Student: How does a binder grip a site that combines an exposed strand edge, which needs hydrogen-bond partners, with a greasy patch bordered by charges?

Tutor: That is the problem posed by TsaE, a tRNA threonylcarbamoyladenosine biosynthesis protein from a Thermoleophilia bacterium. All structures and binding effects here are inferred by computation, not observed.

Student: The target sequence is: MAAAAADRGTMITVDDGGDLDLVATAICRTARQGSCIYLEGAIGAGKTTLVQACARWLGCVAPVTSPTFALAHLYDGTPPIAHLDLYRLGAANNRETADLAAYLSEDVIGFVEWPEYGLAWLPEATCHVQIELEAGGSRRFVISTPAGRP

The starting 90-residue minibinder is: SEEILAKAASIVDPTSTQKEVKEKMREFIEEAKKEGVPYEIDGNTVIVEFEDENGKITITFVFTEESLTQTVRKENGTAVTVEMPFKDEQ

Backbone model:
């Protein structure tokens, strides 16, 4: 009873034109090396823009270039940041999957867009972020921890 | 003003109980008072106002028994609202 009633995430509503600094703060203040943040939402909901805000929060001022095999970016944050976008992950073979999984080491903070396409091999999320567009152009972010209490 | 926004955001911490959030709020208000930042407290509501390069910013905190809501509103009416449930303590 108590566990079910207490398992609510933080909800953040950002009006059209608002910045994502409070959203980034809510995600990153407890993030650490080994964290894996799943970002869920429709195309155009703002997942990549949120990763950029989080990277700034984590001290990344000059992101490193992506690997030559798209779907992953590395940023020089403190700690380092791995950014995966699995939208185009189709019939990836075992080598391609292993390469992507290697970006999500214990030394980084990982952000994964479209995590549903990698659930077989992704680490468990330490944080889920659901992004929804609202009427009037506002965006709603629901931030929760799968293992956690509110 | 950047410091005020950062400190206000730190109060919205889902790993905190209501008691811990209220302690952070007291510290925030004491700092606003010390720095001469206008604030108002009315029951369960705290309002802080200041200006940055883009105009007036209003931060409103509303406490309930279950949650804290923080709204940061810019002069043009654009707002960001955080609704954070307290961590259970009893």
């Amino acid at each position: 009873m108590a566990a079910a009633a207490a398992d609510r995430g933080t909800m953040i509503t950002v009006d059209d034109g608002g910045d994502l600094d409070l959203v980034a703060t809510a995600i990153c203040r407890t993030a650490r090396q080994g964290s894996c943040i799943y970002l869920e939402g429709a195309i155009g909901a703002g997942k990549t823009t949120l990763v950029q805000a989080c990277a700034r929060w984590l001290g990344c001022v000059a992101p490193v270039t992506s690997p030559t095999f798209a779907l992953a970016h590395l940023y020089d944050g403190t700690p380092p940041i791995a950014h995966l976008d699995l939208y185009r992950l189709g019939a990836a073979n075992n080598r391609e999957t292993a390469d992507l999984a290697a970006y999500l080491s214990e030394d980084v903070i990982g952000f994964v867009e479209w995590p549903e396409y990698g659930l077989a091999w992704l680490p468990e999320a330490t944080c889920h972020v659901q992004i929804e567009l609202e009427a009037g152009g506002s965006r709603r972010f629901v931030i929760s921890t799968p293992a956690g209490r509110p | 003003s950047e410091e005020i926004l950062a400190k206000a955001a730190s109060i919205v911490d889902p790993t905190s109980t209501q008691k811990e959030v209220k302690e952070k709020m007291r510290e925030f208000i004491e700092e606003a008072k010390k720095e001469g930042v206008p604030y108002e407290i009315d029951g369960n509501t705290v309002i802080v106002e200041f200006e940055d390069e883009n105009g007036k910013i209003t931060i409103t905190f509303v406490f309930t028994e279950e949650s804290l809501t923080q709204t940061v509103r810019k002069e043009n009416g654009t707002a960001v609202t955080v609704e954070m449930p307290f961590k259970d303590e009893q």

How do they meet?

Tutor: The binder's fifth strand pairs with the target's backbone at Met11, Thr13 and Asp15. Its fourth strand reaches the target's Leu22 and Asp19, and its first helix meets the target's Arg29.

Student: Take phenylalanine in place of Ala9, whose backbone hydrogen-bonds to the target's Arg29, and leucine in place of Phe86, a loop residue without steady contact.

Tutor: The mutant performs about the same in silico. Phe9 packs against the target's Leu22 but loses the Arg29 bond, perhaps an even trade. Leu86 only grazes the target's Arg8.

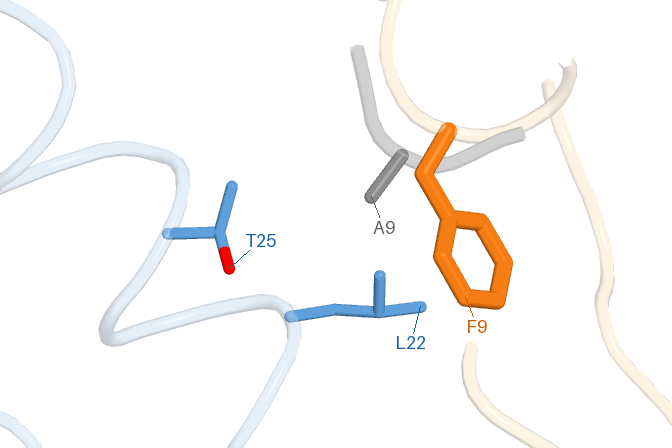
Phenylalanine in place of Ala9 near the target's Leu22 and Thr25, with old side chains gray, new ones orange and target residues blue. Each close-up shows one of several predicted models, with close polar atoms joined by dashes; the discussion ignores those that don't recur across predictions.

Student: What about asparagine in place of Met84, which brushes the target's Thr10, and tyrosine in place of Pro85, which rests on its Arg8 and Gly9?

Tutor: Predicted binding hardly changes. Asn84 hydrogen-bonds to Thr10, while Tyr85 keeps little of proline's packing, so the effects may cancel.

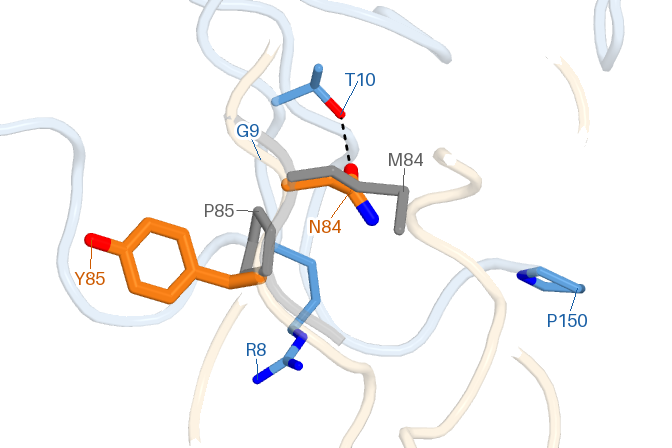
Asparagine in place of Met84 and tyrosine in place of Pro85, by the target's Arg8, Gly9 and Thr10.

Student: And serine in place of Ala79, whose backbone bonds to the target's Asp15?

Tutor: That is predicted to destabilize the complex. No reliable pose emerges, so why one added hydroxyl matters is unclear.

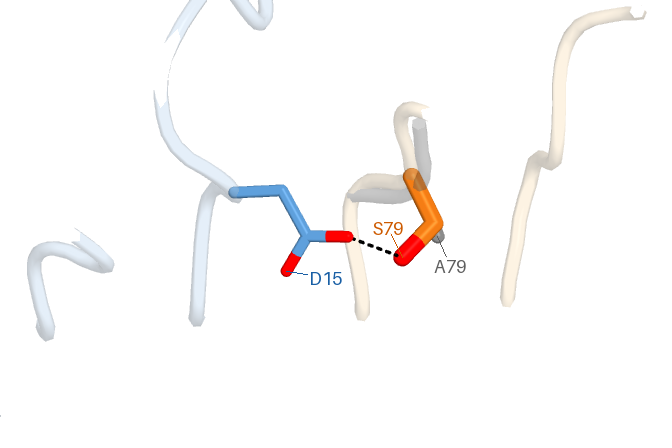
Serine in place of Ala79, by the target's Asp15.

Student: Consider tyrosine in place of Thr81, which pairs with the target's Thr13, and glutamate in place of Pro85, over its Arg8 and Gly9.

Tutor: This mutant underperforms badly in silico, and its placement is uncertain. The strand pairing may be disturbed, but neither mutation can be singled out.

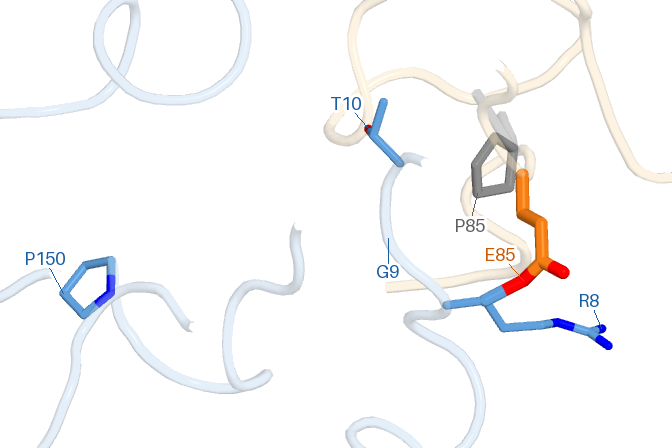
Glutamate in place of Pro85, near the target's Arg8, Gly9 and Thr10.

Student: Suppose we have arginine in place of Asp13, which lies against the target's Arg29, and arginine in place of Val80, which packs on its Val14 and Leu22.

Tutor: The pair is predicted to diminish binding sharply, leaving no trustworthy pose. Plausibly one arginine repels Arg29, or the other forces charge into a greasy patch.

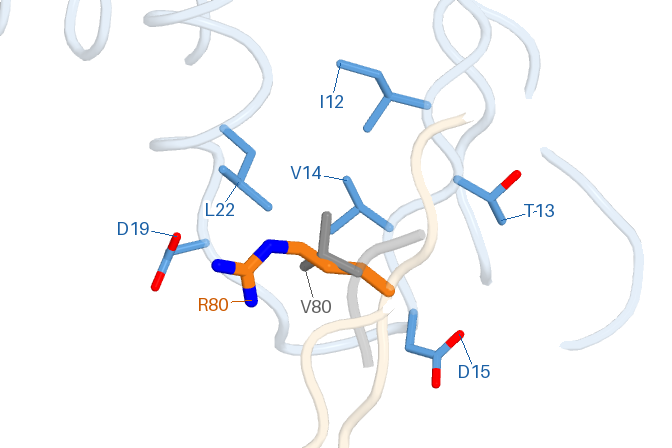
Arginine in place of Val80, laid onto the earlier design's pose near the target's Val14, Asp19 and Leu22.

Student: How about glutamine in place of Ala9 and arginine in place of Ala79, whose backbones bond to the target's Arg29 and Asp15 respectively?

Tutor: They are predicted to destabilize the complex severely, and the binder finds no dependable position. Given the serine result, position 79 is suspect, though glutamine may contribute.

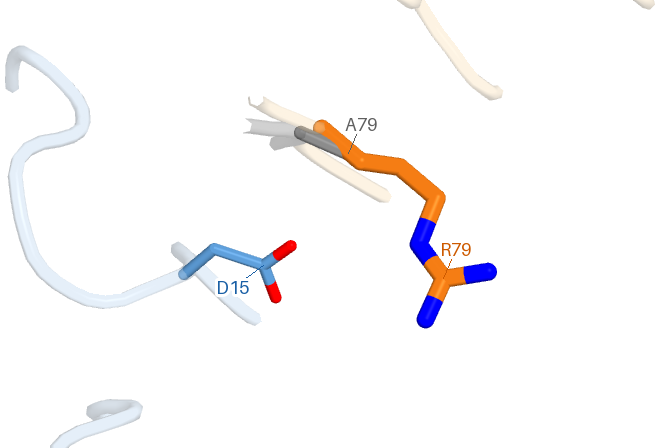
Arginine in place of Ala79, by the target's Asp15.

Student: What of proline in place of Asp88, a loop residue with no steady target contact?

Tutor: It outperforms the start in silico and becomes the working design. Pro88 makes no steady contact either, although the binder's Asp13 gains a salt bridge to the target's Arg29. Proline might stiffen the tail, but no direct contact explains the gain.

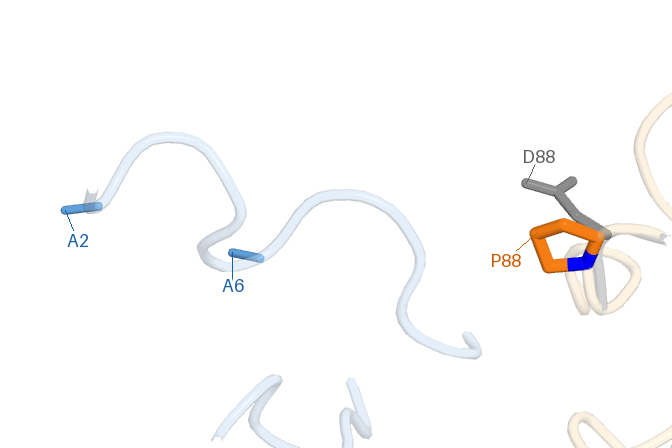
Proline in place of Asp88, with the target's Ala2 and Ala6.

Student: Now threonine in place of Val80, which sits on the target's Val14 and Leu22?

Tutor: Predicted binding stays about level, so valine remains. Thr80 keeps Leu22 but not Val14, and the binder's Asp13 loses its salt bridge. Threonine's similar branched shape probably makes it tolerable.

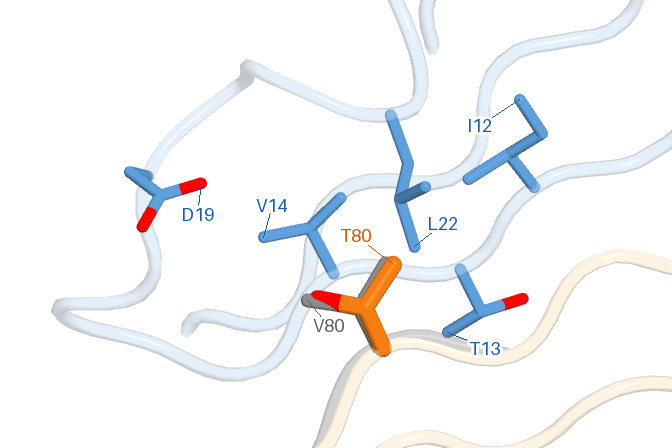
Threonine in place of Val80, near the target's Val14 and Leu22.

Student: Take tyrosine in place of Asp13, giving up that bridge to the target's Arg29, and glutamine in place of Met84, which skims its Thr10.

Tutor: This is predicted to boost binding, and both enter the working design. Tyr13 packs on the target's Thr10, Ile12, Thr25, Ala26 and Arg29, and hydrogen-bonds to its Leu22 backbone. Gln84 packs against Thr10 and hydrogen-bonds to it. The binder's Val72 gains packing on Leu22, while its Val12 loses a backbone bond to Arg29. The ring seems to fill space between the target's strand and helix, though the mutations share the credit.

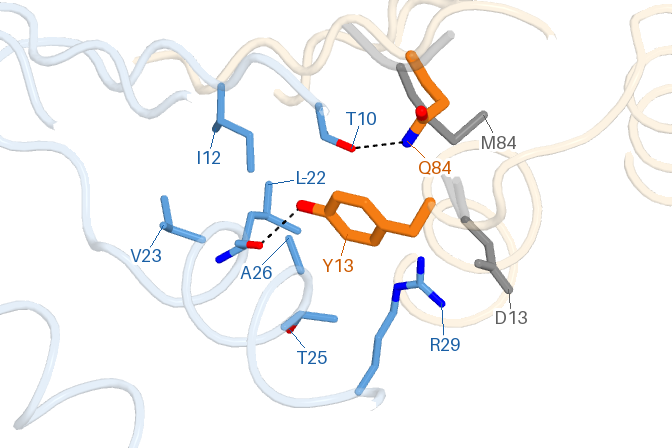
Tyrosine in place of Asp13 and glutamine in place of Met84, with the target's Thr10, Ile12, Leu22, Thr25, Ala26 and Arg29.

Student: What about threonine in place of Val80, on the target's Val14 and Leu22, plus glutamine in place of Glu83, which pairs with and packs on its Met11?

Tutor: The combination underperforms the working design in silico. Gln83 keeps the backbone pairing, but packing on Met11 and Val14 goes, as does the bond from the binder's Tyr13 to Leu22. Small losses may add up.

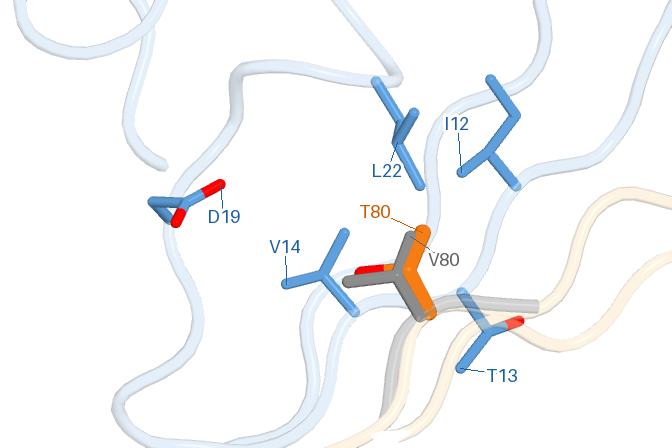
Threonine in place of Val80, by the target's Ile12, Val14 and Leu22.

Student: And methionine in place of Gln70, on the fourth strand without steady contact, with methionine in place of Gln84, which bonds to the target's Thr10?

Tutor: Together they are predicted to stabilize the complex, and both are carried forward. Met70 reaches the target's Leu22, Met84 only brushes Thr10, and the binder's Pro85 packs on the target's Gly9. Covering more of the greasy leucine may outweigh the lost hydrogen bond.

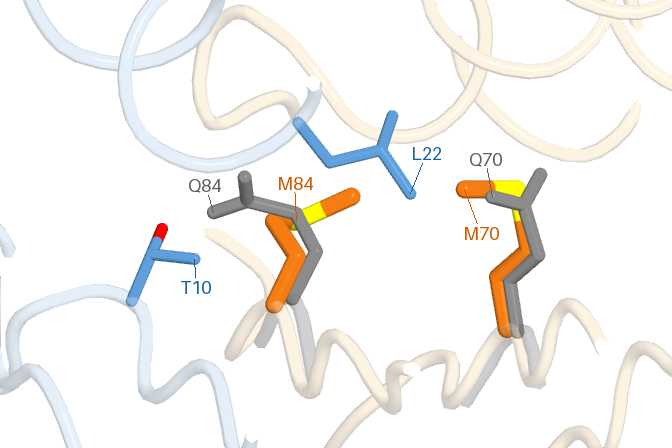
Methionine in place of both Gln70 and Gln84, with the target's Thr10 and Leu22.

Student: Does aspartate in place of Glu66, a loop residue grazing the target's Arg8, matter?

Tutor: Hardly, in silico, so glutamate stays. The shorter side chain makes no steady contact, but there was probably little to lose.

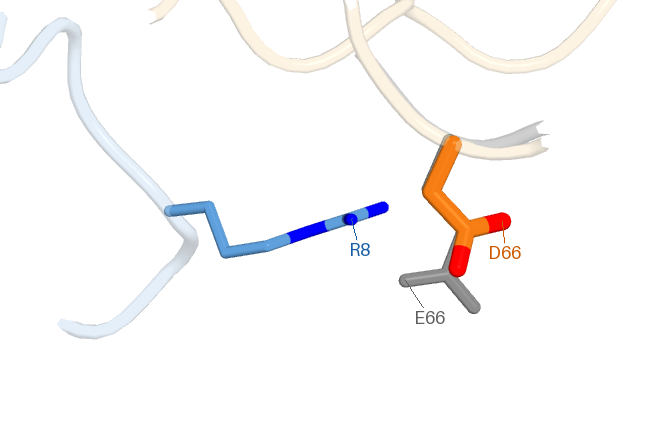
Aspartate in place of Glu66, near the target's Arg8.

Student: How does threonine in place of Val80, against the target's Val14 and Leu22, fare in this background?

Tutor: The predicted effect is negligible, and it is not kept. Thr80 again holds only Leu22, while the binder's Tyr13 gains a backbone bond to the target's Arg29, possibly compensating.

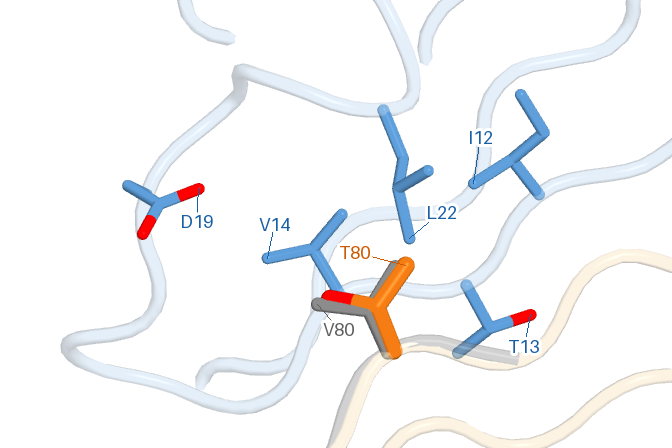
Threonine in place of Val80, beside the target's Val14, Asp19 and Leu22.

Student: Consider aspartate in place of Tyr13, which spans the target's Ile12, Leu22, Thr25, Ala26 and Arg29, and leucine in place of Met84, lightly touching its Thr10.

Tutor: That mutant is predicted to diminish binding. Asp13 merely grazes Arg29, and Leu84 touches Thr10 as lightly as methionine did. The binder's Ala9 and Val12 regain backbone bonds to Arg29, while its Pro85 leaves the target's Gly9. Losing the ring is the likeliest cause, though it isn't isolated.

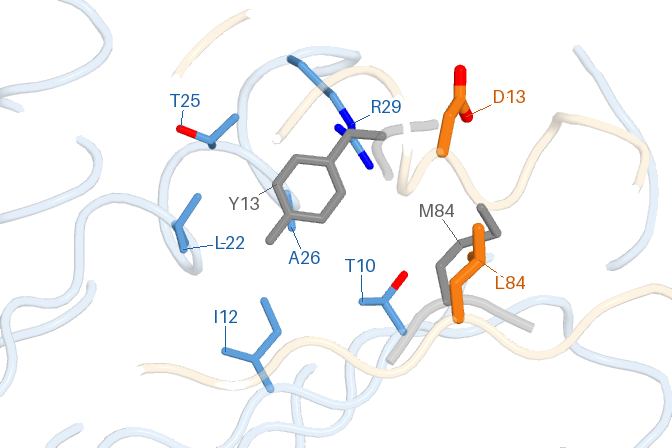
Aspartate in place of Tyr13 and leucine in place of Met84, with the target's Thr10, Ile12, Leu22 and Arg29.

Student: What about isoleucine in place of Leu68, which has no steady contact, and glutamine in place of Glu83, paired with the target's Met11?

Tutor: They match the working design in silico, and it stands. Ile68 stays out of contact, Gln83 keeps the pairing, and the binder's Tyr13 gains a backbone bond to the target's Arg29. Pairing uses main-chain atoms, so the charge may be dispensable here.

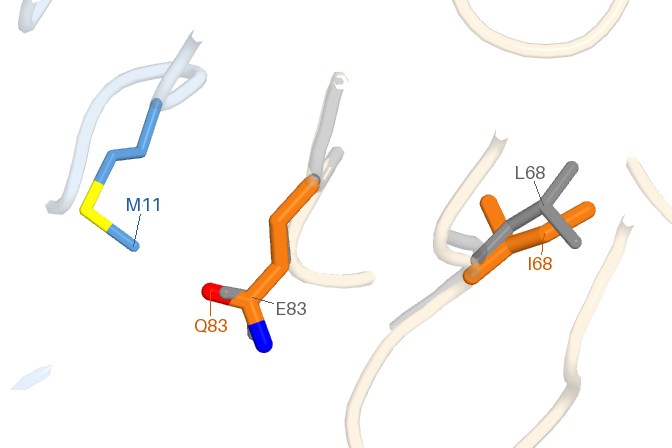
Glutamine in place of Glu83 and isoleucine in place of Leu68, with the target's Met11.

Student: Suppose we have proline in place of Ile4, in the first helix without steady contact, and glutamine in place of Met84, skimming the target's Thr10.

Tutor: This mutant outperforms in silico and becomes the working design. Gln84 recovers its packing and hydrogen bond at Thr10, the binder's Tyr13 also reaches Thr10, and its Pro14 packs on the target's Arg29. Glutamine's amide plausibly suits the threonine hydroxyl, but Pro4, though still out of contact, may help by adjusting the helix.

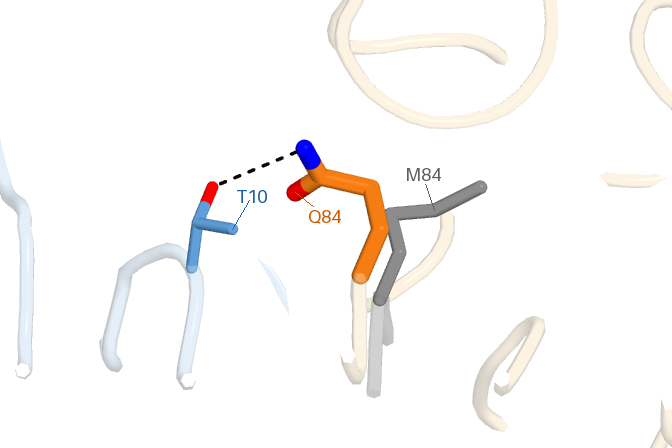
Glutamine in place of Met84, by the target's Thr10.

Student: And with those present, threonine in place of Val80, on the target's Val14 and Leu22?

Tutor: Predicted binding is essentially unchanged, so valine stays. Thr80 contacts only Leu22, and the binder's Tyr13 loses its packing there. Similar shape again seems to suffice.

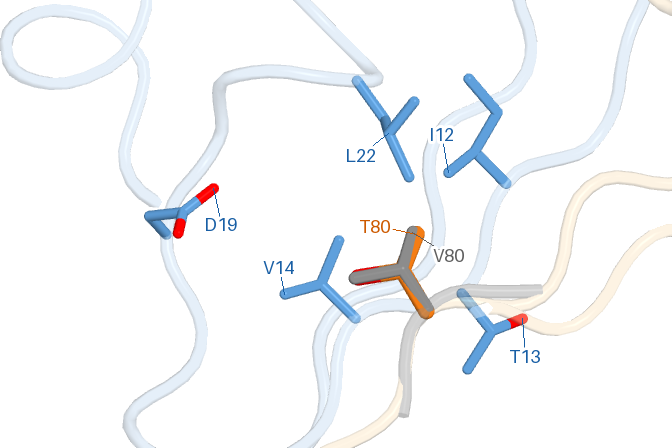
Threonine in place of Val80, among the target's Ile12, Val14 and Leu22.

Student: Which design is best overall?

Tutor: The one carrying Pro4, Tyr13, Met70, Gln84 and Pro88, which far outperforms the start in silico and has a confidently predicted interface: SEEPLAKAASIVYPTSTQKEVKEKMREFIEEAKKEGVPYEIDGNTVIVEFEDENGKITITFVFTEESLTMTVRKENGTAVTVEQPFKPEQ

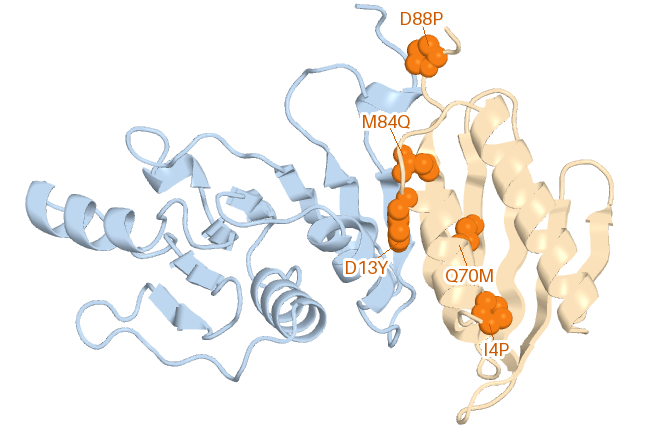
The final complex, with the target pale blue, the binder pale orange and side chains that differ from the start as orange spheres.

Student: So what does this target want from a binder?

Tutor: The predictions favor a strand whose positions 79, 81 and 83 pair with the target's Asp15, Thr13 and Met11. Beside it, the binder's valines at 72, 80 and 82 cover the patch formed by the target's Ile12, Val14 and Leu22. Threonine is tolerated at 80 but adds nothing.

They also favor tyrosine at binder position 13, packing between the target's strand and helix, and glutamine at 84 against its Thr10, although each arrived with another mutation. At the rim, the binder's Lys74 and Glu66 form salt bridges with the target's Asp19 and Arg8. Met70 arrived in a favorable pair but has no steady contact in the final model, and contacts don't explain the added prolines.

The models argue for keeping alanine at 79 and against returning to aspartate at 13. More tentatively, since these came in pairs, they disfavor arginine at 13 or 80, tyrosine at 81 and glutamate at 85.